# Mutating a minibinder against a HicB-like antitoxin

The target was a HicB-like antitoxin domain-containing protein from Pseudomonadota: MLYPVYVHKDEDTAYGLTFPDFEGCFSAADEMQDIQRMAQEAVELHFDGEDLKLPKPSSPEQWLGDERFQDGFWLLIDIDTSKISPYQCQYVRVFGQTY

The starting design was an 86-residue minibinder: SPYELLRKVLSEEEIEEKKEAFGDNFDLLVSVFQGVYENSSLPKGDLANARMIAKVIFESLAESEHVEEAARAQLEMYEKMRKARQ

Computed backbone of the complex, before any changes:
Amino acid sequence: MLYPVYVHKDEDTAYGLTFPDFEGCFSAADEMQDIQRMAQEAVELHFDGEDLKLPKPSSPEQWLGDERFQDGFWLLIDIDTSKISPYQCQYVRVFGQTY
Amino acid sequence: SPYELLRKVLSEEEIEEKKEAFGDNFDLLVSVFQGVYENSSLPKGDLANARMIAKVIFESLAESEHVEEAARAQLEMYEKMRKARQ
């Protein structure tokens, strides 16, 4: 399912990722080839062990005036919603996999 | 021309590789690249930012099993954003 993500570059991070539809969900990627993987992991962690419903994706035009989204760009990221589980194992070993 | 900007930020070798990888979808992905760049809040004329966006489009976003569908959704989003700014 495609969700908007705001991508920004800070001097202290490679790439910051903010998800307006998932309150409090943030991620970062050191390399641009990691953005998809880091986004998926952050969303999985955000819903991990929670009884939360997956919100409907917003349209980024509603965020144009938001102070958080003034120094970067918007992407639509394909989130695999079949992996959103409250029982996901906390000791996942990640080896830089991409989808 | 979107291809003119792309050639400033990708080598001829990189461009040929992406043309082979994406076939008929290559021109569509070039349009997505232009749309992201034009709708970004990043400084225009900074080729480092343009190269970053090109690599995201062709290396990360294009990993979707449904590249054409994802690319068209991305372009629709940029059209909505552009209209909302008017």

The site centered on a target strand running from F73 to L76. Binder helix 3 and the following loop met target F73 and the Q70–G72 loop, while helix 4 covered target Y15, M32 and I35. Helix 5 lay along the strand and reached target P60, E61 and L64.

All structures and binding outcomes here were computed by a prediction model, and none was measured. Each variant was made from the running best and compared with it.

## Helices 4 and 5 beside the target strand

The Q74H variant's affinity was estimated to be higher than that of the starting design. On binder helix 5, both glutamine and histidine rested against target L75 and L76 and hydrogen-bonded to the L76 backbone. The contacts therefore did not explain the gain, though a flat, rigid ring may have suited the strand better than a flexible amide. Q74H was carried forward.

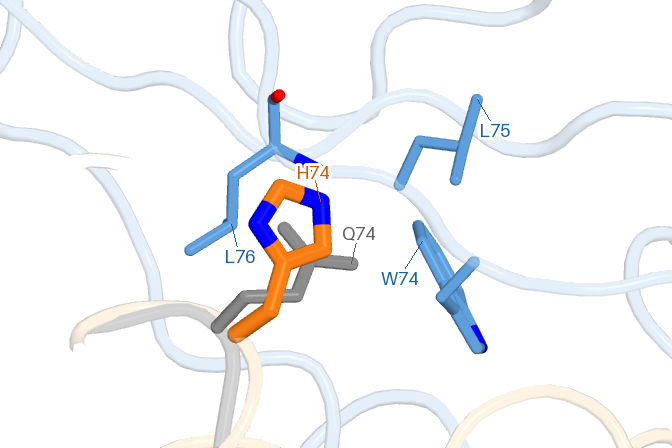
Q74H is shown with target W74, L75 and L76, with the old side chain gray, the new one orange and target residues blue. Here and below, any dashes link polar atoms that lie close in one sampled model; the discussion ignores those that don't recur across predictions.

After V56S and H74Q, the binder was predicted to bind more loosely. On helix 4, V56 had touched target M32, I35, F73 and L75, whereas the smaller, polar serine reached only M32 and F73. The restored glutamine kept its backbone hydrogen bond but lost target L75. Undoing Q74H could have explained the decline by itself, so the serine's share was unclear.

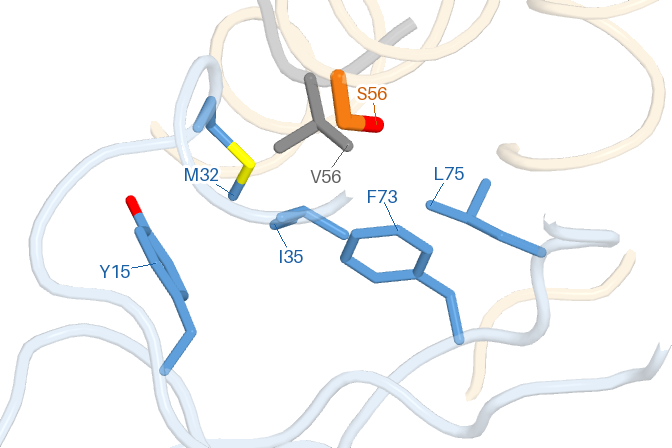
V56S is shown with target Y15, M32, I35, F73 and L75.

When S64K and K80N were applied, predicted binding stayed flat. Binder loop position 64 grazed target D78 as serine, and both Q36 and D78 as lysine, without forming a steady salt bridge. On helix 5, the shorter asparagine only brushed target E61, where K80 had rested. Neither mutation was kept.

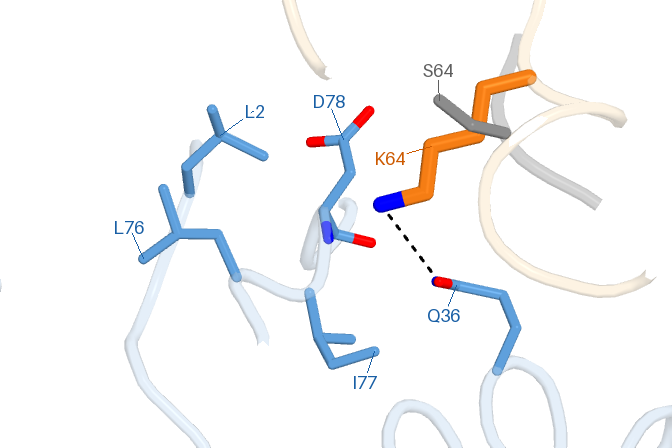
S64K is shown with target residues including Q36 and D78.

K55L with H74W left the binder's modelled hold on the target as it was. On helix 4, leucine took over the lysine's contact with target M32. The new tryptophan preserved the histidine's packing against target L75 and L76 and its backbone hydrogen bond, suggesting room for a larger ring. The running best still carried only Q74H.

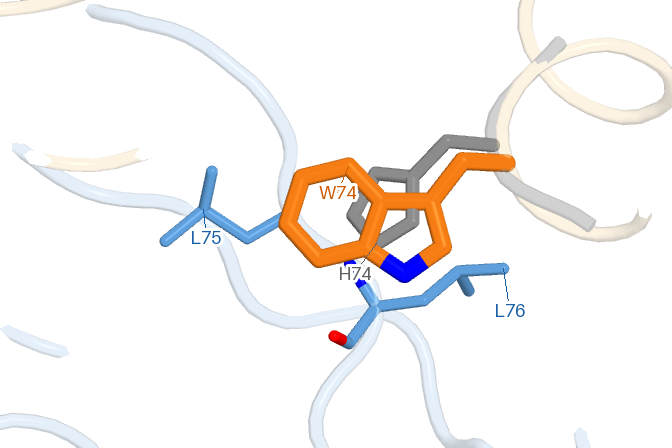
Binder H74W is shown with target L75 and L76.

## The F73 region and the end of helix 5

The variant with L42P and M81L was predicted to preserve affinity. Proline shifted the contact at binder loop position 42 from target G72 to D71. Leucine, hydrophobic like the methionine it replaced, retained target P60, E61 and W74 and added L64. Losses elsewhere, including binder S41 against target Q70, may have offset that addition, and the pair was set aside.

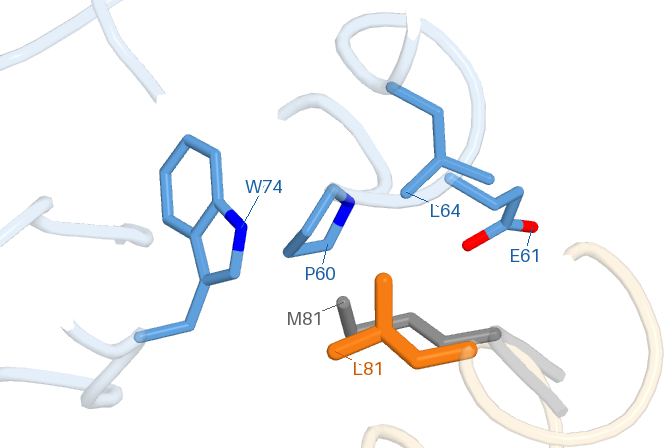
M81L is shown with target P60, E61, L64 and W74.

With V36F and R85F, affinity was estimated to be far lower than that of the running best. On helix 3, V36 had touched only target F73, while phenylalanine extended across W74 and L75 too. Binder F85 lay against target L64, as the arginine had. Meanwhile, binder I53, M52 and S41 lost target F73, K9 and Q70, respectively. The bulk at position 36 may have displaced these residues, although neither mutation was tested alone.

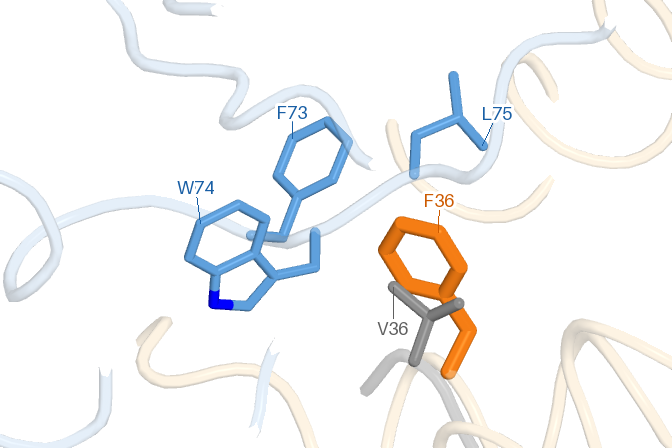
V36F is shown with target F73, W74 and L75.

## Helix 4 and the surface around target M32

After K55M and V56S, the binder was expected to bind as before, and neither mutation was retained. Methionine only skimmed target M32, where lysine had packed, and serine again gave up target I35 and L75. Perhaps the serine cost little with binder H74 in place, or removing the lysine compensated for it.

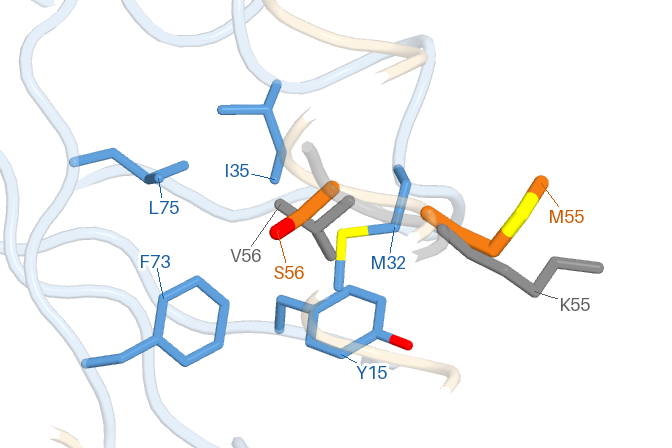
V56S and K55M are shown with target Y15, M32, I35, F73 and L75.

When K55E and A70T were introduced, predicted binding went up. Glutamate lay against target M32 just as lysine had, but with the opposite charge. On helix 5, alanine had grazed target L2, and threonine grazed L76 as well. These small contact changes did not explain the gain or reveal which mutation supplied it. Both joined Q74H in the running best.

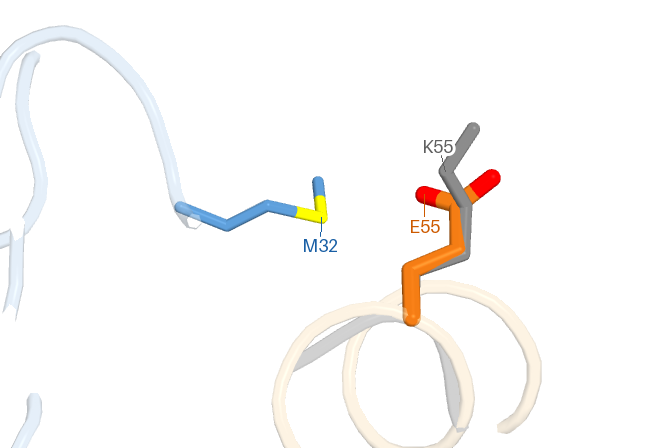
K55E is shown with target M32.

S60L with E63Q left the predicted hold far tighter. Binder S60 had scarcely reached target I35, whereas leucine settled against L75, giving that hydrophobic side chain a matching partner. Binder E63 had only brushed target Q33 and Q36, but glutamine hydrogen-bonded to the Q33 backbone; unlike a carboxylate, its amide can donate such a bond. Binder E59 also came to rest against target Q33. Together, the mutations plausibly anchored helix 4 more firmly, and both were carried forward.

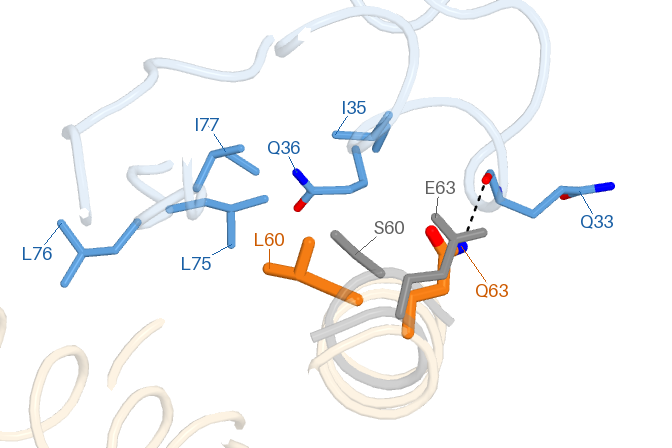
S60L and E63Q are shown with target residues including Q33, I35, Q36 and L75.

Variant E55M was classed by the prediction as affinity-preserving. Both side chains leaned on target M32, so a negative charge at this binder position appeared unnecessary. The running best kept its glutamate.

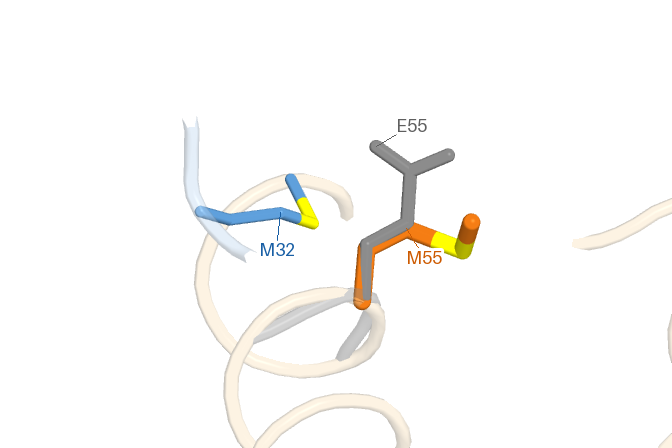
E55M is shown with target M32.

## Around target L75 and E61

The H74R variant's affinity was estimated to be lower than that of the running best. Arginine kept the packing and backbone hydrogen bond with target L76 but lost L75. Further along helix 5, M77 lost target W74, and K80 lost target E61. As with glutamine, a flexible side chain seemed to fit less well than a ring, despite making the hydrogen bond.

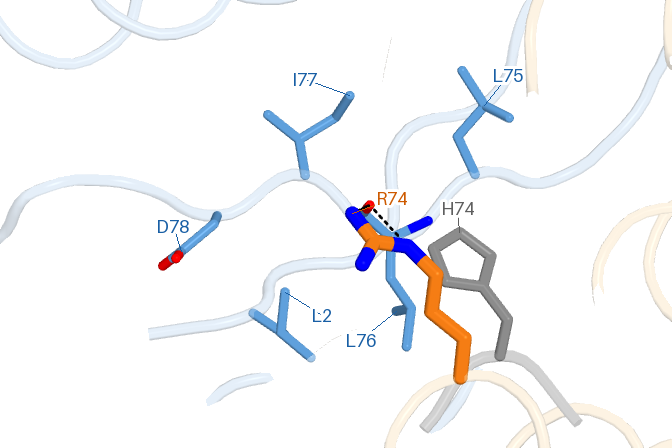
H74R is shown with target L2 and L75 through D78.

After A84S, the binder was expected to bind as before. Alanine and serine both touched target E61 from the end of helix 5, and the added hydroxyl gained no hydrogen bond to the target. Alanine stayed.

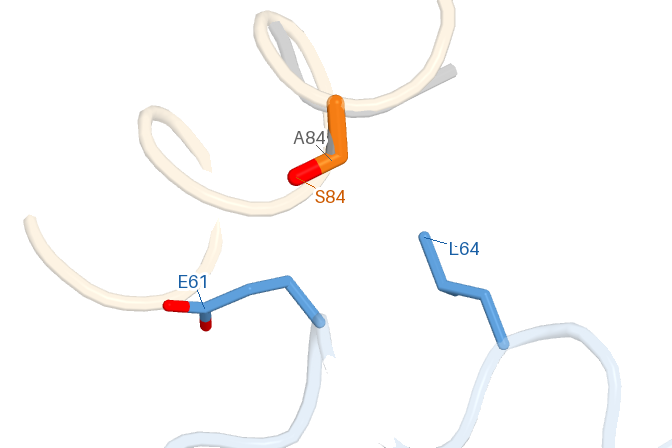
A84S is shown with target E61 and L64.

When L60P was applied to the binder, computed binding fell sharply. Leucine's packing against target L75 gave way to a faint contact with M32, and binder Q63 lost its hydrogen bond to target Q33. Proline lacks the backbone hydrogen that a helix relies on, so it probably distorted helix 4 as well as removing a hydrophobic contact.

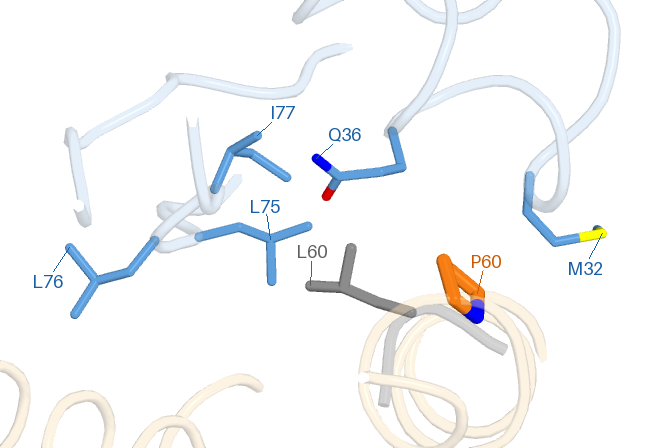
Binder L60P is shown with target residues including M32, Q36 and L75.

## The binder loop and the length of helix 5

S41H with A73I left the modelled hold looser than that of the running best. In the binder loop, histidine kept serine's contacts with target Q70 and D71 and the backbone pairing with G72, adding hydrogen bonds to Y6 and the F69 backbone. On helix 5, isoleucine pressed against target L2 and L76, which alanine had hardly reached. Binder H74 lost target L75, but the contacts gave no clear reason for the decline.

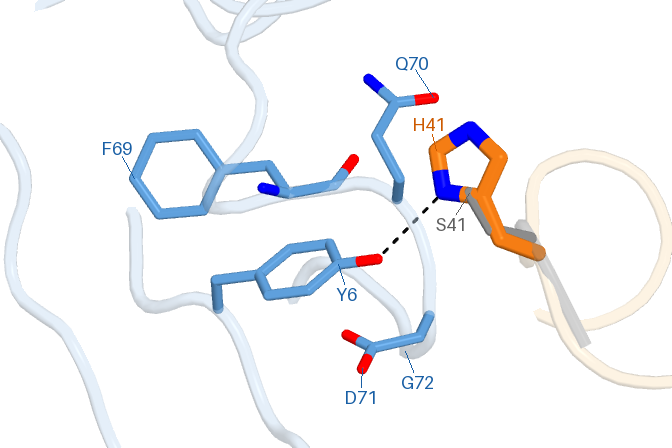
S41H is shown with target Y6 and F69 through G72.

The Y78F and K80R variant was predicted to be affinity-preserving. Without the tyrosine hydroxyl, binder position 78 lost its hydrogen bond to the target W74 backbone and made no lasting contact. Arginine kept lysine's contact with target E61 and added a hydrogen bond to S59, while binder M81 lost target P60 and W74. Gains and losses may have balanced, and neither mutation was adopted.

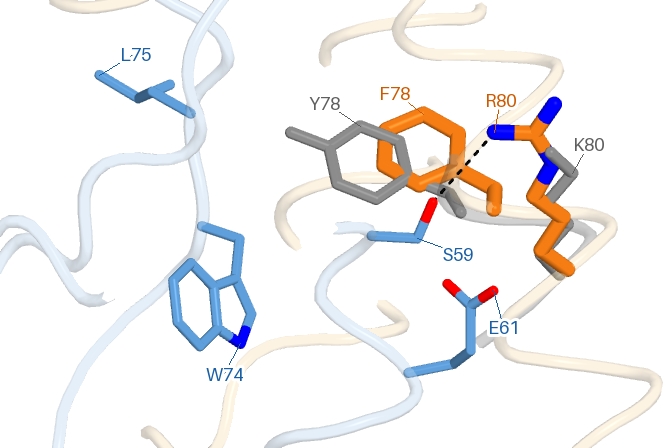
K80R and Y78F are shown with target S59, E61, W74 and L75.

With A73I and H74F, affinity was estimated to be close to that of the running best, which remained unchanged. Isoleucine again turned light contacts with target L2 and L76 into full packing. Phenylalanine covered target L75 and L76 but could not make histidine's hydrogen bond. The ring may thus have mattered more than the bond, unless the isoleucine made up the difference.

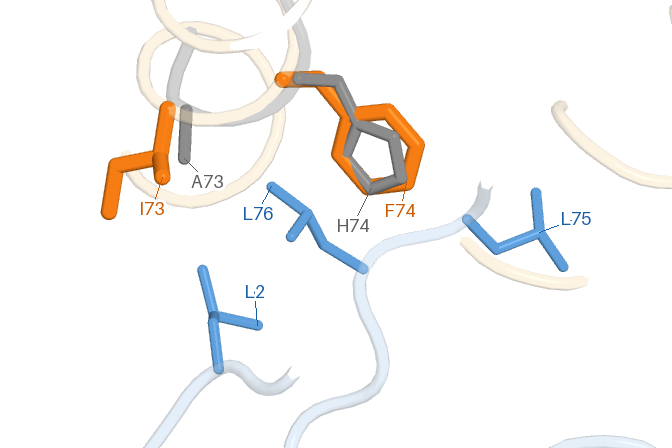
H74F and A73I are shown with target L2, L75 and L76.

After S40H and M81W, the binder was predicted to bind far more loosely. In the loop, histidine touched target F73 as serine had. On helix 5, tryptophan kept methionine's contacts with target P60 and W74 but exchanged E61 for L64, and binder K80 also lost target E61. Both mutations added bulk, so crowding at either position was a possible cause.

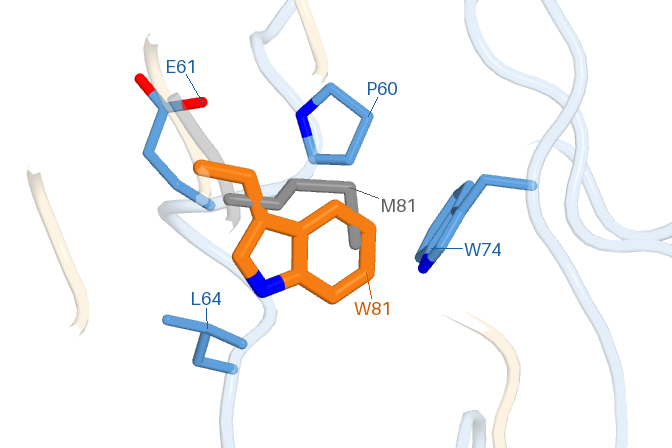
M81W is shown with target P60, E61, L64 and W74.

## The whole interface

The best design carried Q74H, K55E, A70T, S60L and E63Q. Its interface was modelled with confidence, and it was predicted to bind far better than the start.

Its sequence was: SPYELLRKVLSEEEIEEKKEAFGDNFDLLVSVFQGVYENSSLPKGDLANARMIAEVIFELLAQSEHVEETARAHLEMYEKMRKARQ

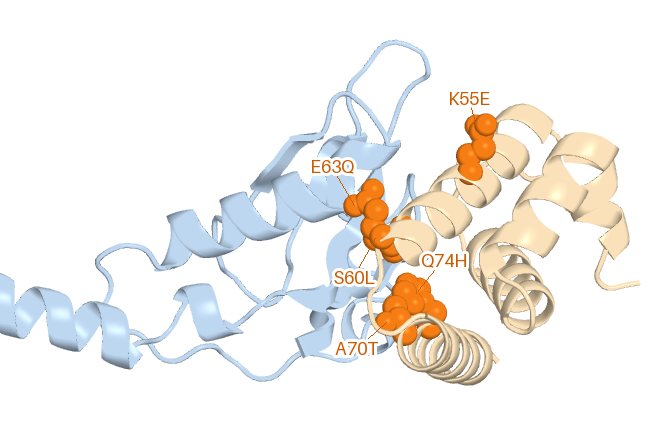
The final complex is shown with the target pale blue, the binder pale orange and side chains that differ from the start as orange spheres.

The predictions favored a binder that covered the target's F73–L76 strand and the neighboring M32 helix. At binder position 74, they preferred a ring against target L75 and L76: histidine outperformed glutamine and arginine, while tryptophan and phenylalanine were tolerated in paired mutations. On helix 4, they favored hydrophobic L60 against target L75 together with the Q63 amide at the target Q33 backbone. Position 55 accepted glutamate or methionine against target M32, although the benefit of replacing its lysine was never separated from A70T.

Around target F73, the favored design kept compact V36, S40 and S41 and hydrophobic I53 and V56. Binder M77 and M81 covered target P60 and W74, while positions 64, 80 and 84 tolerated the polar replacements tried. The predictions argued against proline at position 60 and, less certainly because the mutations came in pairs, against bulky rings at 36, 40, 41 and 81, even where those rings added contacts.